The starting design was an 84-residue helical minibinder modelled against a VOC domain-containing protein from an Actinomycetes bacterium.

Target sequence: MSVSRQSQESLTVSARPTFREPFPILYVGDVQRSIRFYTESLGFEVSYRWPSEGETAFAFLELDPLGIAVSRRRPEHEGRDFELCLYTDDADRAAAQLREAGADEVQPPRDEPWGERRTYLRDPDGSLVHIAQSQ

Starting design: ESEEERERRRRLLEEMMERFRRQAEEMLRRAARDGDFDGFTFDAPGAYPPLRRFFRDHGADRETRKEYTRKFQRFMQEIMRRLQ

In silico complex, binder last:
């Protein structure tokens, strides 16, 4: 009975940041090959690529309403084929809440030059999650 | 869509691009003053989605989306060039 009341009270005070616009970042061996597959075979359109000249290292692909990114796989991506990125209204609260939930914080919230505040945490299975706040 | 709405959307997009520019200059200035900025990465794929979300939320037409995506690409290229 007392445990039940304490659980109910903590649930009634809960407030949390919002998360929206999730997309996967797929780590691939050959970015241009992946772009061809998704565009030619599945009907995606490239909405963004980087760098703008030379060998593409990153692309964002659209098949409304889905957006996915493809990025060149690097040794630090070992063990995972993708990472999840989400947007939040409050990166600092999101990082704190995720730490409380057991996520391992890889990078605390930090301002980036392109106008985002970003944090990176691992989920309970070690997958990296990118959390971004537009500023 | 009215001309007023189109003009307002353009002003908001220009403000967003200017905020990006100001933040980048401040971070580059800090990196130059304090040494290398170790947390600066080329894996900033998340930088495009805020612009994508803006287009969706404000109903930007195709020409506006193309114009500002190109501006954003040039901006990102400049940032990465200055970090190297």

The binder's second helix lay across the target's strands, meeting F23, F58, F60 and Y87, with salt bridges to E21, E62 and R74. Its first helix rested on the target's P113–W114 loop, and its third reached the target's Y48, W50 and W114. All structures and binding effects described here were computed, and none was measured.

## Round 1: R52F

The binder's R52, on the second helix, lay against the target's F60 and formed a salt bridge with E62. Phenylalanine in its place was predicted to be harmful, and no reliable pose emerged. An aromatic ring could suit F60, but it cannot pair with a carboxylate, so the lost charge was a likely cause. The starting design remained the current lead.

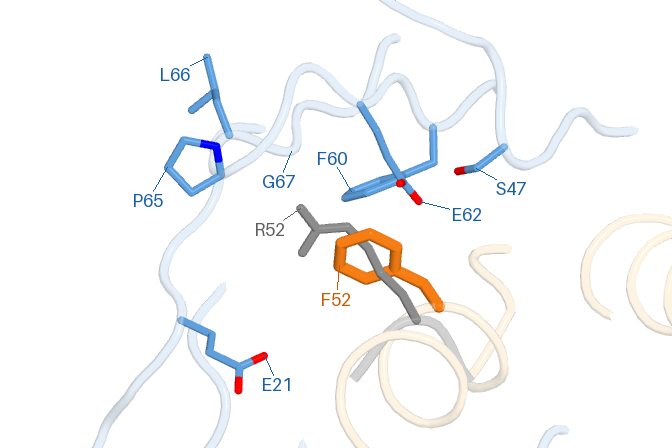
R52F near the target's F60 and E62, with the old side chain in gray, the new one in orange and target residues in blue. Throughout, dashed lines are the polar contacts of just the one model drawn; a bond that most other predictions lack is treated as absent in the text.

## Round 2: M27I+Y48W+P50A+R52F

R52F returned with three companions. The binder's M27 had touched target residues D111 to P113, its Y48 had hydrogen-bonded to S47 and met the target's Y48 and F60, and its P50 had rested on Y87 and E116. The modelled interface deteriorated, and the set was dropped. There was no dependable pose to inspect, and since R52F had been harmful alone, the other three could not be judged.

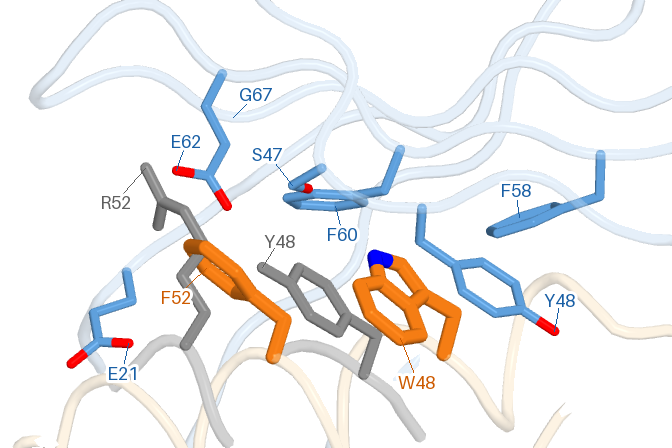
Y48W and R52F with the target's S47, Y48, F60 and E62.

## Round 3: P49L

The binder's P49 sat against the target's F23 and Y87. Leucine here was predicted to be harmless but no real gain, so it was not kept. L49 retained both neighbours, reached F60 and made a backbone hydrogen bond to Y87. Meanwhile the binder's A24 lost its hold on the target's P113, which may have offset the added packing.

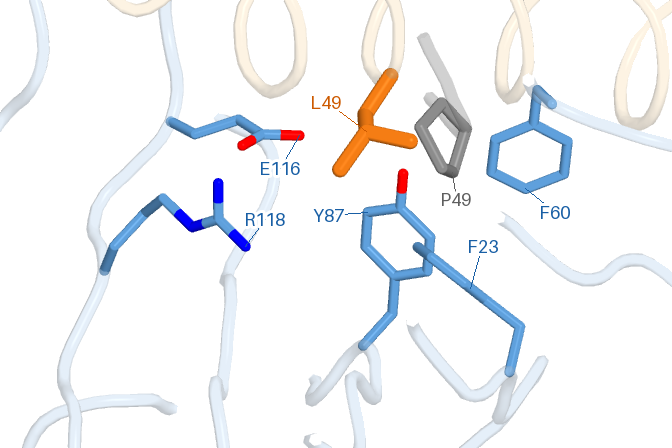
P49L among the target's F23, F60 and Y87.

## Round 4: P45N+G46Q+R56N+M80R

On the binder's second helix, P45 touched the target's F58, the G46 backbone hydrogen-bonded to Y87, and R56 paired with E21. On the third, M80 leaned on the target's W50. Together the substitutions were predicted to be helpful, and this design became the current lead.

N45 stayed on F58, Q46 reached W114, and N56 replaced the E21 salt bridge with a hydrogen bond. R80 spanned the target's W50 and P51, and the binder's M76 also met W50. Broader coverage of the two tryptophans may have helped, though no single substitution could be credited.

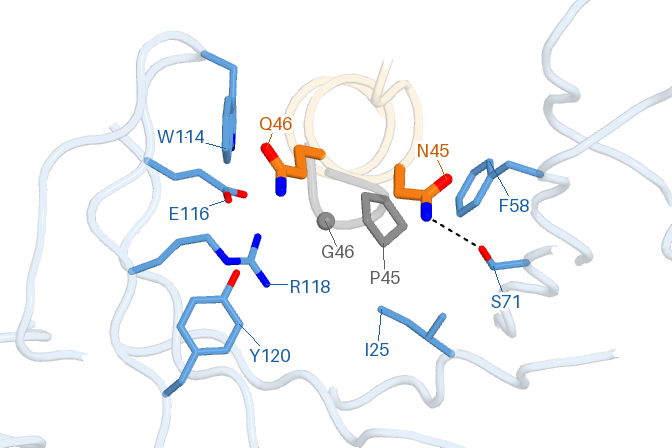
P45N and G46Q with the target's F58, W114, R118 and Y120.

## Round 5: P50R

In the current lead, the binder's P50 touched only the target's E116. With arginine there, the modelled interface improved, and the substitution was carried forward. R50 kept E116, lay against W114 and hydrogen-bonded to that residue's backbone. Its reach to this loop was one plausible benefit; removing a proline, which constrains the backbone, was another.

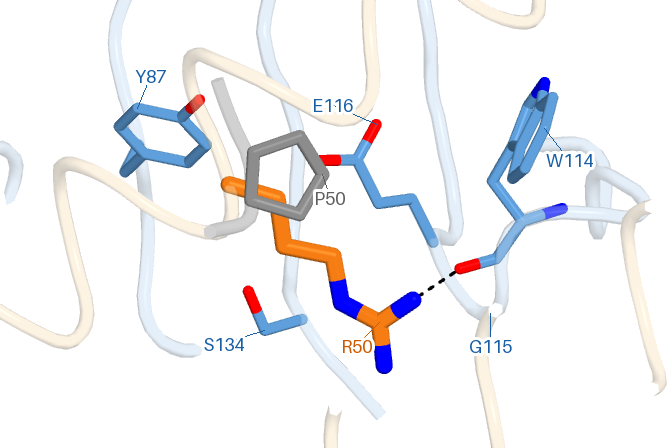
P50R beside the target's W114, G115 and E116.

## Round 6: L51R+D57R+M76V

The binder's L51 had no persistent target contact, its D57 sat near the like-charged E21 of the target, and its M76 rested on W50. This combination was predicted to be very harmful, yielded no trustworthy pose and was discarded. Reversing the charge near E21 looked reasonable electrostatically, but any benefit was impossible to separate from the loss of two larger hydrophobic side chains.

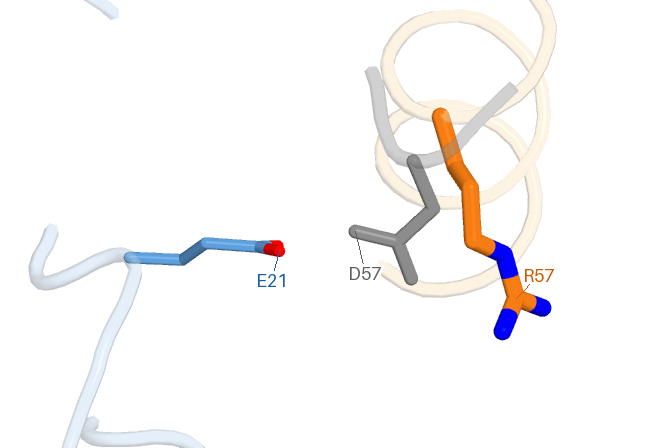
D57R near the target's E21.

## Round 7: A44H+A47M+R50I

Neither A44 nor A47 of the binder touched the target consistently, while R50 held W114 and E116. The modelled interface was essentially unchanged, and the current lead stood. H44 met the target's Y48, W50 and F58, whereas M47 found no lasting partner. I50 kept the packing on W114 and E116 without the hydrogen bond. Either gains and losses cancelled, or arginine's particular chemistry mattered little here.

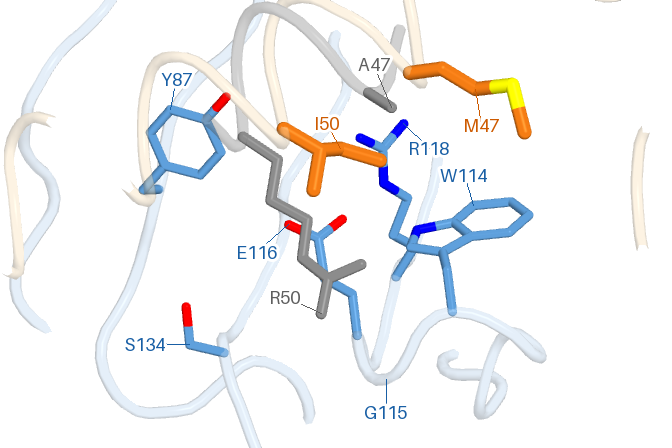
R50I and A47M with the target's Y87, W114 and E116.

## Round 8: L51R

This round changed only the binder's L51, which had no regular partner on the target. The modelled interface deteriorated sharply, leaving no credible pose, and leucine stayed. Target contacts did not explain the result. L51 may support the binder's own core, where a charge would be costly. This substitution alone could have accounted for round 6.

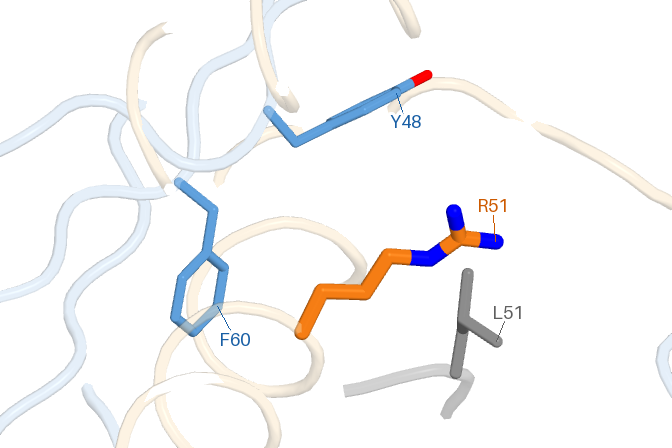
L51R laid onto the earlier design's pose, with the target's Y48 and F60.

## Round 9: R52M

The binder's R52 still lay on the target's F60 and paired with E62. Methionine was predicted to be strongly harmful and was not adopted. The variant could not be placed with confidence. Methionine preserves much of arginine's length and flexibility but none of its charge, which again pointed to the E62 salt bridge.

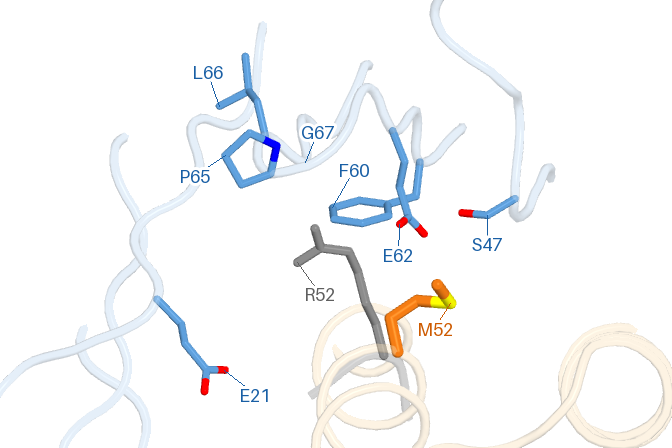
R52M near the target's F60 and E62.

## Round 10: D38Y

The binder's D38 only grazed the target's R74. Tyrosine there was predicted to be harmful, so aspartate was retained. Y38 did settle against R74, but the binder's Q77 lost its hydrogen bond to the target's S52. A negative charge near R74 may have been worth more than a ring touching it.

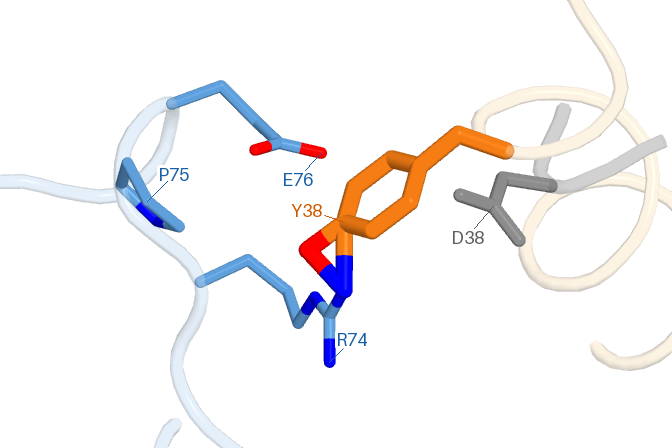
D38Y beside the target's R74, P75 and E76.

## Round 11: A24L+R30Y+F72S

A24 and R30, on the binder's first helix, had no sustained target contacts, while F72, on the third, rested on the target's Y48. The modelled interface deteriorated severely, and the current lead was unchanged. No convincing pose remained. Serine could have removed packing against both the target's Y48 and the binder's own helices, but the other two substitutions might also have contributed.

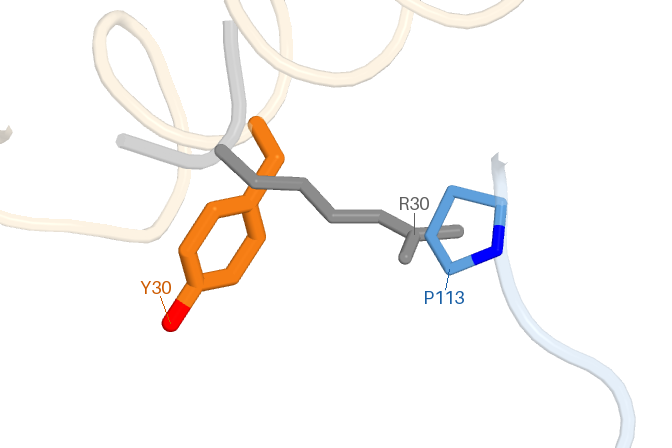
R30Y laid onto the earlier design's pose, with the target's P113.

## Round 12: P49L

The substitution from round 3 was now made in a design carrying the changes from rounds 4 and 5. Here the binder's P49 touched the target's F23 and made a backbone hydrogen bond to Y87. Leucine was predicted to be very helpful, giving a new current lead.

L49 lay against both F23 and F60, a good match for a branched hydrocarbon. The binder's F40 and D43 gained contacts with the target's W50 and W114, respectively, and its R50 shifted its hydrogen bond to the G115 backbone. Since leucine had also reached F60 in round 3, the benefit probably depended on the intervening changes, perhaps including removal of the nearby prolines.

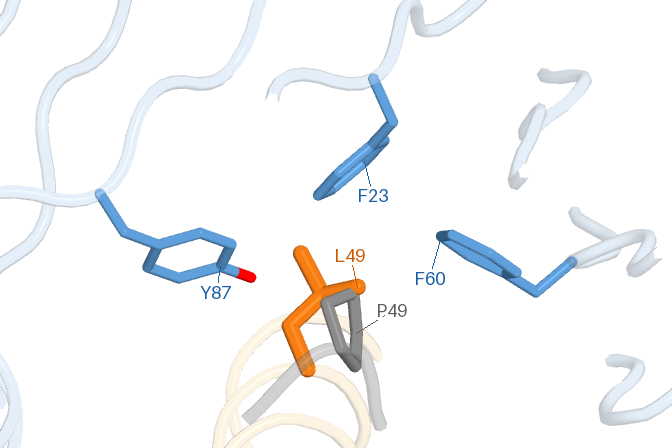
P49L with the target's F23, F60 and Y87.

## Round 13: L51R

Arginine again replaced the binder's L51, previously without a stable target contact and now two positions from the new leucine. The change was predicted to be highly harmful and was dropped. Once more there was no reliable pose, consistent with a structural role for L51 that better packing nearby could not replace.

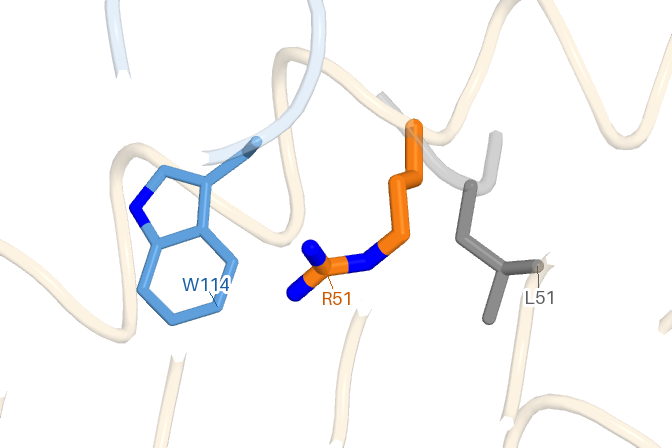
L51R laid onto the earlier design's pose, with the target's W114.

## Round 14: T41F

The binder's T41 now touched the target's W50. With phenylalanine, the modelled interface deteriorated, and the substitution was left behind. F41 also met W50, but the binder's F40 and A44 both lost it, and Q77 lost a hydrogen bond to the target's S52 backbone. The bulky ring may have crowded out its neighbours.

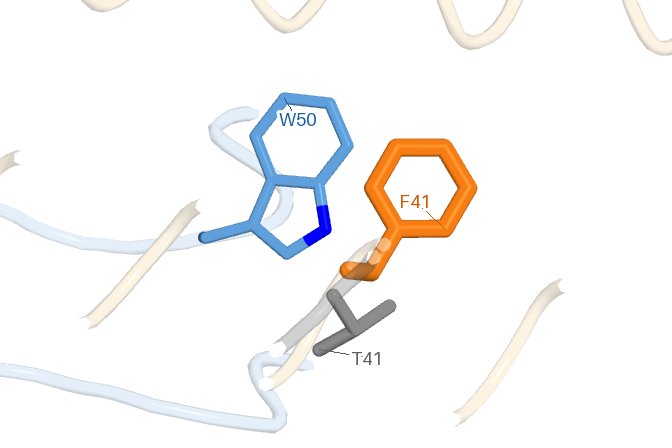
T41F against the target's W50.

## Round 15: T41D+R50A+R53A

Besides T41 on the target's W50, this round changed two binder arginines. R50 touched W114 and E116 and hydrogen-bonded to the G115 and Q135 backbones. R53 touched Y87 and paired with E21, but sat near the target's like-charged R20. The trio was predicted to be helpful and became the current lead.

D41 kept W50 and added a hydrogen bond to it, while A50 retained E116 and A53 retained Y87. The binder's N45, Q46 and Q77 gained contacts with the target's W50, R118 and E53, respectively. The new hydrogen bonds and relief of repulsion near R20 may each have helped, but their shares were unresolved. Arginine was evidently not essential at binder position 50.

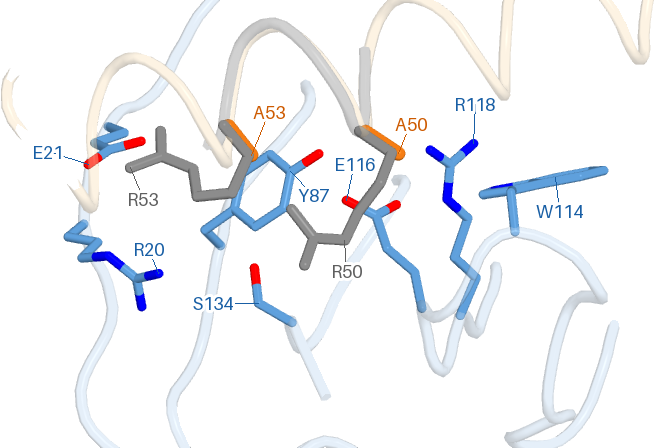
R50A and R53A with the target's R20, E21, Y87, W114 and E116.

## Round 16: R52F

In this much-altered design, the binder's R52 still touched the target's F60 and paired with E62. Phenylalanine was predicted to be harmful and was not kept. This time a pose was available: F52 lay against F60 and E62 without a salt bridge, and the round 15 hydrogen bonds to the target's R118 and E53 disappeared. Packing alone apparently could not replace the charge pair.

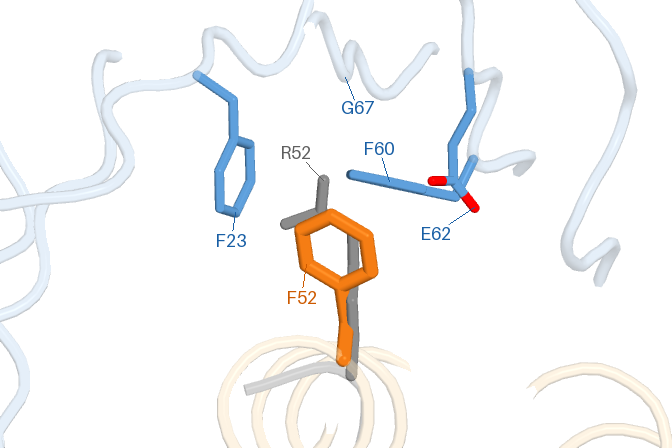
R52F with the target's F23, F60, E62 and G67.

## What the target wants from a binder

The best design overall came from round 15. It carried T41D+P45N+G46Q+P49L+P50A+R53A+R56N+M80R relative to the start, and its confidently modelled interface was predicted to be far better.

Final design: ESEEERERRRRLLEEMMERFRRQAEEMLRRAARDGDFDGFDFDANQAYLALRAFFNDHGADRETRKEYTRKFQRFMQEIRRRLQ

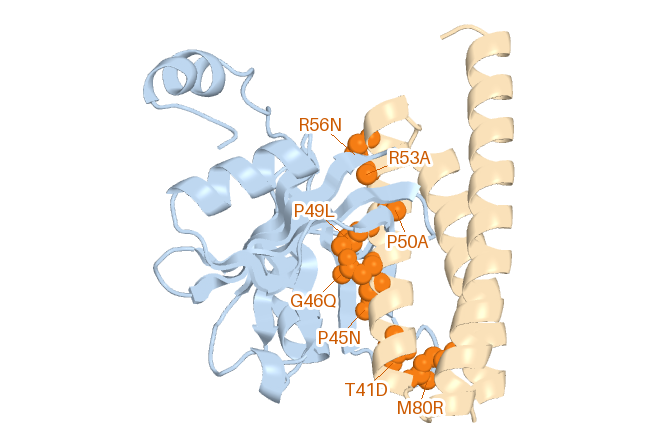
The final complex, with the target in pale blue, the binder in pale orange and side chains that differ from the start as orange spheres.

The predictions favored a second helix built around three binder residues: leucine at 49 against the target's F23 and F60, arginine at 52 paired with E62, and leucine at 51, probably supporting the fold. The binder's Y48 and F72 covered the target's Y48, while M76 and R80 covered W50, though none was tested alone.

Around this centre, the favored design used polar side chains: D41 at the target's W50, N45 at Y48 and F58, Q46 at W114 and R118, and N56 at E21. Alanine sufficed at binder positions 50 and 53. These choices arrived in groups, so each was less certain, and even L49 helped only after other changes.

The predictions argued against uncharged replacements at binder position 52, arginine at 51, and bulky aromatic rings at 38 or 41, even when those rings touched the target.